User: The target is a diphthamide synthase domain-containing protein from Bdellovibrionales.

Target sequence: MFGICRKLNKVAIGWSSGKDSALTFYRLMRSNEFIPAALFTTYNSTSDRLPIQGSRIEAVRKQAQAIGLPLIEIDLPESCPNEEYERRVTSALSSHKEEFSSLAFGDLFLDGIKEYRESFLNPAGFELIFPLMGIPTEELANEIVNLGLKARICSVDSTQLDPKFIGREFDKKLLNDLPENVDLCGENGEFHTFVYDGPIFKTRPMIEFKEPKNLGRFTFLEMATL

Starting binder: MREEVAAKIAEALTTPSGWAELDVRVGDRRRTVSINRDDEGDLYVFGLERGRRAILLATVPKDRPDALDVVERAAKNFRDNR

Structure prediction before any mutation:
């Protein structure tokens, strides 16, 4: 018997509630190199929302429950300086070092974000993985639709995309309807998505989409937990 | 910066559009803070940089007496972050 049993690397996935982190999870779930062991997310403890997507942390908890993985929640104070952000993220993830030594992020572009994350997480002993980086956003958008990941547009920047797109399903019809100047993955901040079904979920997240809410320049699709 | 933040808060609260913005860093990597009100009068403060996703910096309920301090701090931190 000359085979060597390889132990797969356990990875925690940075979870933003949207299609990019979901596709990242899916690719790692299908990998022969990695085993998803946890999700982690940052949120503002005053607003109970994620900083980038604006999603309520309670809705994100329902996603994690439906995926069947632990969610490492990293609370941030309001107006968190970079040094405090780095300390809180590093401290929370380091307390789980026996569970995983790799971190995956759904960042799409090499615009300095990888180098920033590495600057404080590599010294903490983590290997960082960016499975989607460098792939054309048209290819990623089509992959998401073809895999049957279900997502709805949960925020729109009215200066970049007509607010009437709020709540639209992220499907082939949406990709055809988006204006030519809008990135198909919303990577310029034109829109964000919330994933509510698909092959990464063991059950459907216990959330309910509500009426859109105008926040000045932005329109958001509110969500409640069931 | 404080006087401009105060003016932009007032603009966001009183105009039909419900938002106003100020530049907090100019030049190659221009940064803007967008101050937004909802229908309840609560403020939502976003950090904006071209080609990057908007970041929610702060939320300010309408009852909160230190709105100016909160928004100014958020703007300064966003200006000064990497």
């Amino acid at each position: 018997m000359f085979g060597i049993c390889r132990k797969l690397n356990k990875v925690a996935i940075g979870w933003s509630s949207g299609k990019d982190s979901a596709l990242t999870f899916y690719r790692l779930m299908r990998s022969n190199e990695f085993i998803p062991a946890a999700l982690f997310t940052t949120y503002n403890s005053t607003s109970d929302r994620l900083p980038i997507q604006g999603s309520r942390i309670e809705a994100v908890r329902k996603q994690a429950q439906a995926i069947g993985l632990p969610l490492i929640e990293i609370d941030l104070p309001e107006s968190c300086p970079n040094e405090e952000y780095e300390r809180r993220v590093t401290s929370a993830l380091s307390s789980h070092k026996e569970e995983f030594s790799s971190l995956a992020f759904g960042d799409l572009f090499l615009d300095g974000i990888k180098e920033y994350r590495e600057s404080f997480l590599n010294p903490a002993g983590f290997e960082l993985i960016f499975p989607l980086m460098g792939i054309p956003t048209e290819e990623l958008a089509n992959e998401i639709v073809n895999l049957g990941l279900k997502a709805r547009i949960c925020s729109v920047d009215s200066t970049q995309l007509d607010p009437k797109f709020i709540g639209r399903e992220f499907d082939k019809k949406l990709l055809n309807d988006l204006p030519e100047n809008v990135d198909l993955c919303g990577e310029n901040g034109e829109f964000h998505t919330f994933v509510y079904d698909g092959p990464i979920f063991k059950t459907r997240p216990m959330i309910e989409f509500k009426e859109p809410k105008n926040l000045g320049r932005f329109t958001f699709l509110e969500m409640a937990t069931l | 910066m404080r006087e401009e933040v105060a003016a932009k808060i007032a603009e966001a609260l009183t105009t039909p559009s419900g938002w106003a913005e100020l530049d907090v860093r100019v030049g190659d990597r221009r940064r803007t803070v967008s101050i937004n009100r909802d229908d309840e009068g609560d403020l939502y403060v976003f950090g904006l940089e071209r080609g990057r996703r908007a970041i929610l910096l702060a939320t300010v309920p309408k009852d909160r007496p230190d709105a100016l301090d909160v928004v100014e701090r958020a703007a300064k931190n966003f200006r000064d972050n990497r």

Model: Every structure here, and every gain, loss or tie, is a computed estimate rather than a measurement.

User: The first binder mutant has valine in place of Asp39, a loop residue grazing target Asn214, and serine in place of Val70, which rests against target Glu78 from helix 2. How does it fare?

Model: It ranks lower than the start, which remains the incumbent. Neither new residue keeps a steady hold on the target. Serine may be too small to cover Glu78, though either substitution could be responsible.

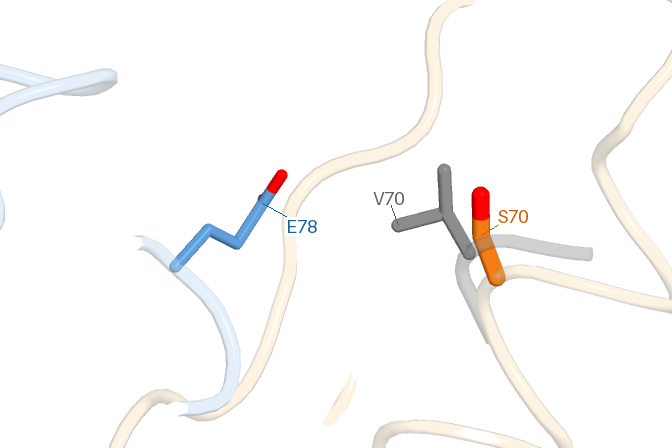
Serine (orange) in place of Val70 (gray), with target Glu78 (blue). The close-ups each come from a single predicted structure, whose polar contacts are dashed; the description keeps to bonds found in a majority of the models.

User: What about lysine in place of Arg53 and histidine in place of Arg73? Loop residue 53 forms salt bridges with target Asp20 and Glu187 and touches target Ile52 and His192; helical residue 73 meets target Ser79.

Model: Predicted affinity rises, and both substitutions enter the incumbent. Lys53 keeps those contacts without arginine's close approach to the positive target Lys19, which plausibly eases repulsion. His73 only skims Ser79, while the binder's Leu57 backbone gains a hydrogen bond there. Neither substitution can be credited alone.

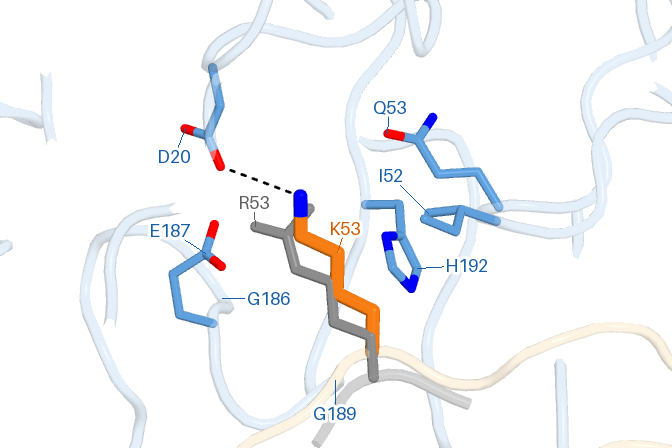
Lysine in place of Arg53, with target Asp20, Ile52, Glu187 and His192.

User: And serine in place of Ala58, with tyrosine in place of Arg64? The strand 4 alanine lies against target Glu78, which the loop arginine just brushes.

Model: This mutant comes out behind in the prediction. Ser58 hydrogen-bonds to target Ser79, but Tyr64 finds no steady partner, and binder Asn77 and Asn81 lose bonds to the target backbone. The new bond apparently cannot repay those losses.

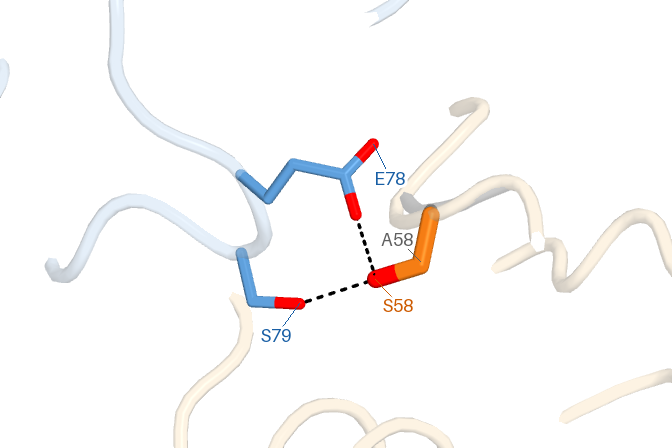
Serine in place of Ala58, with target Glu78 and Ser79.

User: Next is glutamate in place of Leu57 and leucine in place of Ala74. Leu57 bonds to target Ser79 through its strand 4 backbone, and helical Ala74 scarcely reaches that serine. What happens?

Model: The ranking is about level, so the incumbent stays. Glu57 keeps the backbone pairing, which needs no particular side chain, and Leu74 settles against Ser79. Lost salt bridges to target Asp20 and Asp111 may offset the added packing.

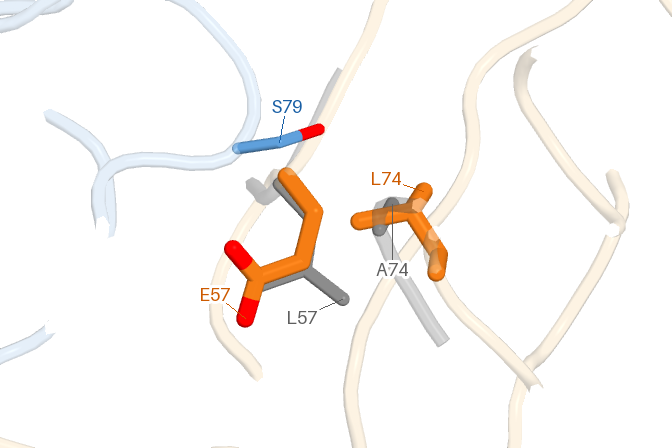
Glutamate in place of Leu57 and leucine in place of Ala74, with target Ser79.

User: How about lysine in place of Asn77 and glutamine in place of Arg82? From helix 2, Asn77 hydrogen-bonds to the backbone of target Ser79 and Cys80 and touches target Pro81. The terminal arginine leans on target Tyr116.

Model: Predicted affinity falls sharply. Lys77 merely rests against Ser79, whereas Gln82 still meets Tyr116. That points tentatively to position 77, where a short amide suits backbone bonding better than a long, flexible amine.

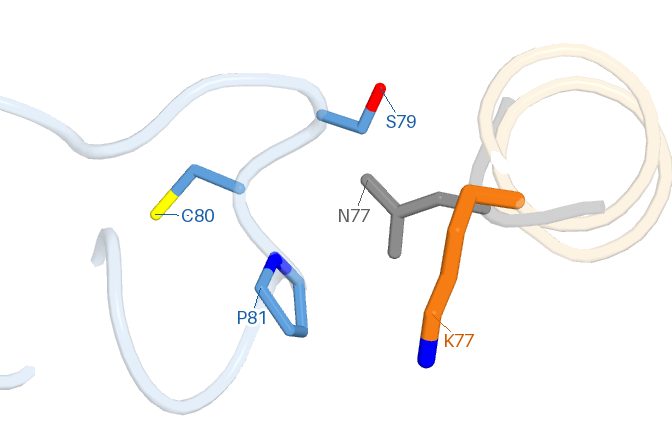
Lysine in place of Asn77, with target Ser79, Cys80 and Pro81.

User: What follows from glutamine in place of Tyr44, which contacts target Leu215 from strand 3, and tyrosine in place of Arg82, beside target Tyr116?

Model: The mutant ranks far lower. Gln44 still reaches Leu215, Tyr82 trades Tyr116 for a backbone bond to target Asn82, and binder Asp38 loses its salt bridge to target Lys213. A polar amide may be a poor neighbor for leucine, but the two effects cannot be separated.

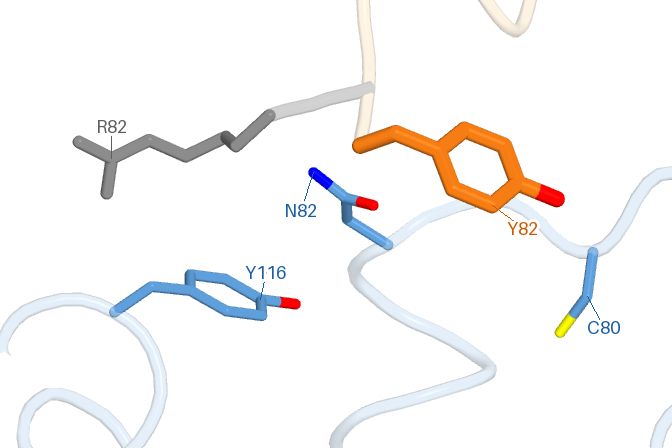
Tyrosine in place of Arg82, with target Cys80, Asn82 and Tyr116.

User: And glutamate in place of Asp38, with isoleucine in place of Leu57? Asp38, on strand 2, pairs with target Lys213 and touches target Leu215; Leu57 makes backbone bonds to target Ser79.

Model: It comes out far behind in the prediction. Ile57 preserves its bonds, but Glu38 retains only Leu215, and binder Lys53 loses target Asp20 and Ile52. The longer acid probably misplaces its charge, although isoleucine's branching could also contribute.

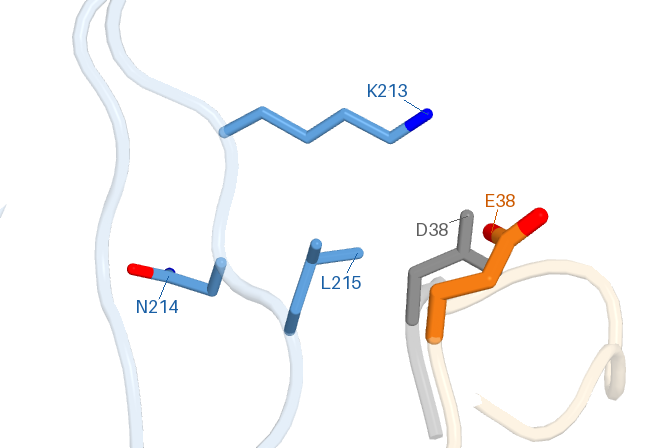
Glutamate in place of Asp38, with target Lys213, Asn214 and Leu215.

User: What about glutamine in place of Ser17 and threonine in place of Arg29? These loop residues lightly brush target Gly216 and Asp111, respectively.

Model: Predicted affinity falls. Gln17 remains marginal and Thr29 has no stable contact. Binder Lys53 again loses target Asp20 and Ile52, for reasons the local contacts do not explain.

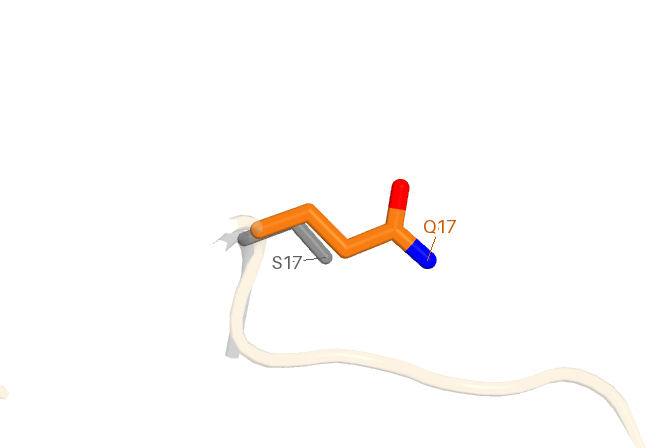
Glutamine in place of Ser17, with no target residue near enough to draw.

User: How does the binder take histidine in place of Arg29, at the edge of target Asp111, and methionine in place of Phe46, which sits on strand 3 against target Phe218 and Phe220?

Model: It ranks lower. His29 has no lasting partner, and Met46 reaches only Phe218. A flexible chain may match this aromatic patch less well than a ring, though both mutants that replace Arg29 fall behind.

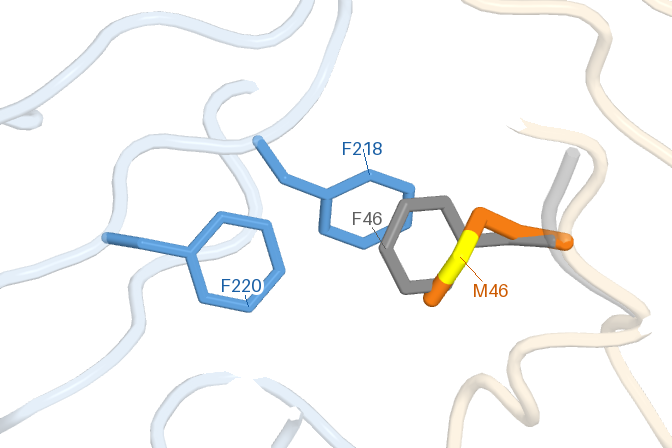
Methionine in place of Phe46, with target Phe218 and Phe220.

User: Consider phenylalanine in place of Trp19 and leucine in place of Asn81. The strand 1 tryptophan covers target Thr159, Gly216 and Arg217; the loop asparagine hydrogen-bonds to target Cys80 and Asn82. What is the result?

Model: Predicted affinity is essentially unchanged, and neither substitution is kept. Phe19 holds Gly216 and Arg217 but misses Thr159, while Leu81 only grazes its former partners. Those contacts may be dispensable, or offset by new ones such as binder Leu48 against Arg217.

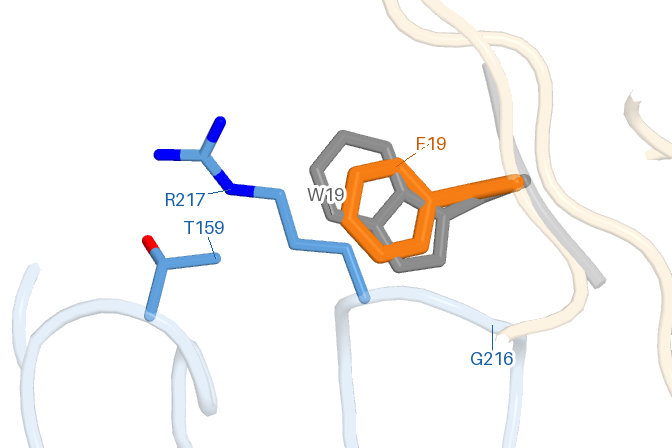
Phenylalanine in place of Trp19, with target Thr159, Gly216 and Arg217.

User: What of threonine in place of Asn36 and alanine in place of Asp38, both on strand 2? Asn36 touches target Leu215 and Gly216 and bonds to the target Arg217 backbone; Asp38 engages target Lys213 and Leu215.

Model: There is a large fall in predicted affinity. Thr36 makes only glancing contact, Ala38 has no steady partner, and binder Arg37 loses its backbone pairing with Gly216. Together the substitutions seem to loosen this strand from the target loop.

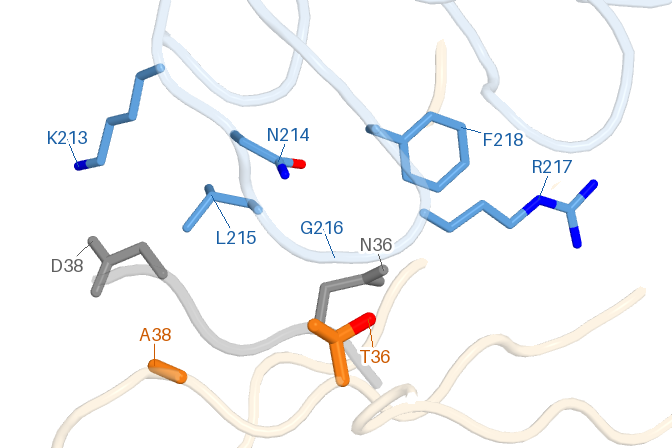
Threonine in place of Asn36 and alanine in place of Asp38, with target Lys213 through Phe218.

User: And phenylalanine in place of Leu56, with valine in place of Ala74? Leu56, on strand 4, touches target Arg49 and pairs backbones with target Pro51; Ala74 skims target Ser79.

Model: It roughly ties, leaving the incumbent in place. Phe56 keeps the pairing and spreads across target Asn44, Ser47 and Pro51, and Val74 meets target Glu78. Binder Leu57 loses its bonds to Ser79, however, perhaps cancelling the benefit.

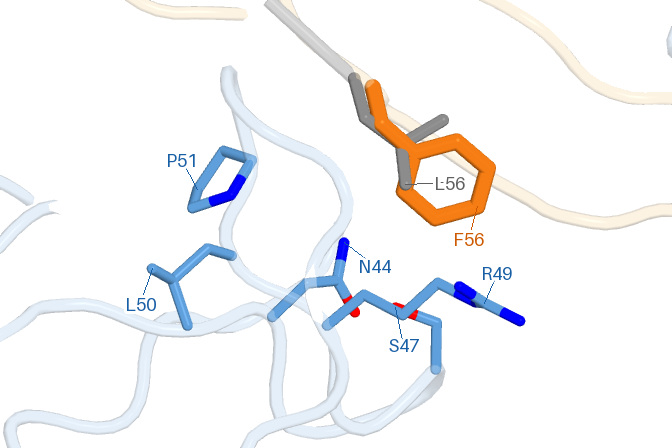
Phenylalanine in place of Leu56, with target Asn44, Ser47, Arg49 and Pro51.

User: What about tyrosine in place of Trp19, over target Thr159, Gly216 and Arg217, and glutamate in place of His73, which hardly reaches target Ser79?

Model: The two designs rank about equally, so the incumbent stands. Tyr19 retains Gly216 and Arg217, suggesting that a smaller ring suffices. Glu73 fits against Ser79, while binder Leu57 gives up a bond there.

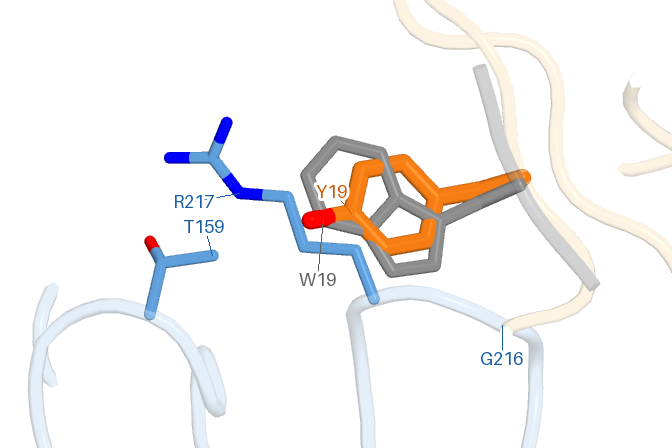
Tyrosine in place of Trp19, with target Thr159, Gly216 and Arg217.

User: How about leucine in place of Ala54, a loop residue against target Phe218, and histidine in place of Asn77, which engages target Ser79, Cys80 and Pro81?

Model: The prediction puts this mutant behind. Leu54 adds target Phe220 and a backbone pairing with target Gln53, but His77 keeps only Pro81. As with lysine at 77, losing asparagine's hydrogen bonds is a likely cost.

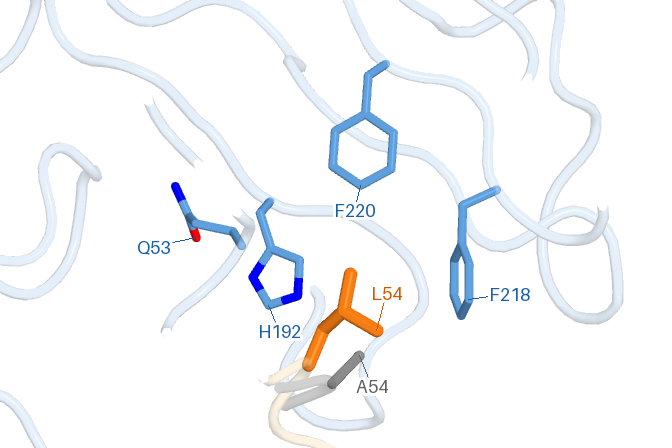
Leucine in place of Ala54, with target Gln53, His192, Phe218 and Phe220.

User: What happens with alanine in place of Tyr44, against target Leu215, and glutamate in place of Leu56, which touches target Arg49 and pairs with target Pro51?

Model: This mutant comes out ahead in the prediction and becomes the incumbent. Ala44 still contacts Leu215, so the ring appears unnecessary. Glu56 keeps the pairing and adds hydrogen bonds to target Asn44 and Ser47, whose polar groups suit a carboxylate. These may outweigh lost contacts with target Phe220 and Asp111, though neither substitution is tested alone.

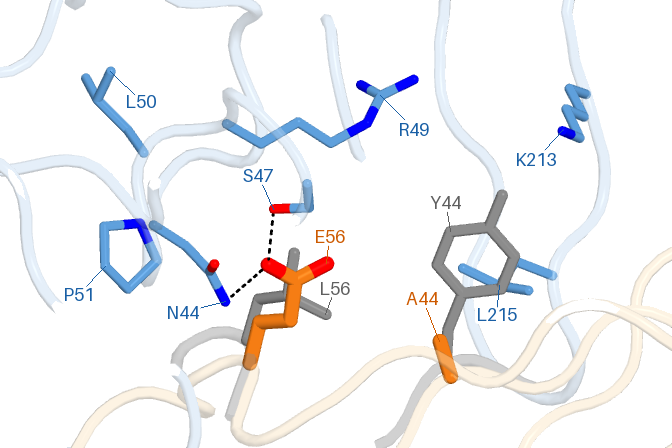
Glutamate in place of Leu56 and alanine in place of Tyr44, with target Asn44, Ser47, Pro51 and Leu215.

User: On that background, what about tyrosine in place of Trp19 and threonine in place of Ala58? Trp19 still covers target Thr159, Gly216 and Arg217, while Ala58 now just brushes target Glu78 and Ser79.

Model: Predicted affinity holds about steady, and the incumbent is retained. Tyr19 again misses Thr159, and Thr58 hydrogen-bonds to Glu78. Binder Leu48 loses Arg217, so small gains and losses may balance.

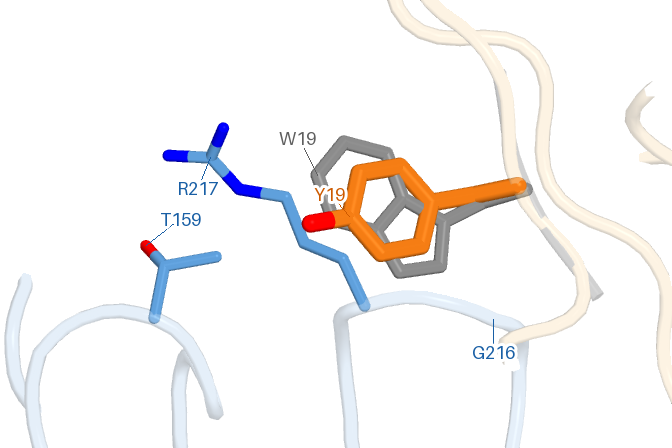
Tyrosine in place of Trp19, beside target Thr159, Gly216 and Arg217.

User: Which design is best overall?

Model: The one carrying Ala44, Lys53, Glu56 and His73. It ranks higher than the start, and its interface is predicted with confidence.

Final binder: MREEVAAKIAEALTTPSGWAELDVRVGDRRRTVSINRDDEGDLAVFGLERGRKAIELATVPKDRPDALDVVEHAAKNFRDNR

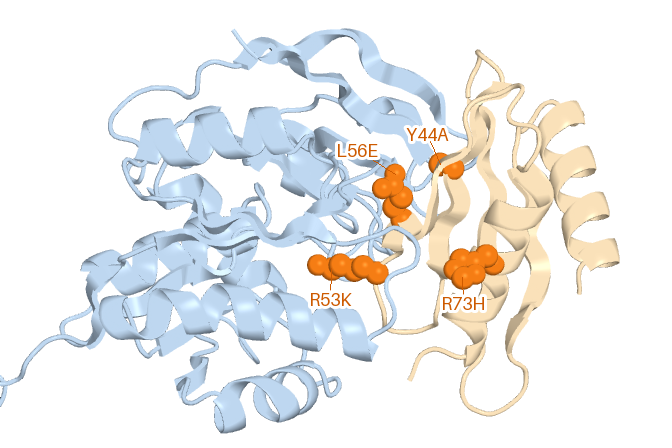
The final complex, with the target pale blue, the binder pale orange and the substituted side chains as orange spheres.

User: What does this target want from a binder?

Model: The substitutions come in pairs, so preferences at single positions are inferences. Along target Leu215 to Phe218, the predictions favor an aromatic ring at binder position 19, asparagine at 36 and nonpolar contact from Ala44 and Phe46. Binder Glu21 pairs with target Arg217, and the binder's Arg37 backbone with target Gly216.

Elsewhere they favor lysine at 53 facing target Glu187, glutamate at 56 facing target Asn44 and Ser47, and backbone pairing from strand 4 to target Pro51 and Ser79.

Binder Asn77 and Asp38 look worth keeping: every mutant replacing either ranks lower, although their earlier polar bonds are absent from the final model. Mutants with threonine at 36, glutamine at 44 or methionine at 46 also fall behind. Extra bulk at 74 brings no clear predicted gain, and new contacts often fail to help when existing backbone hydrogen bonds are lost.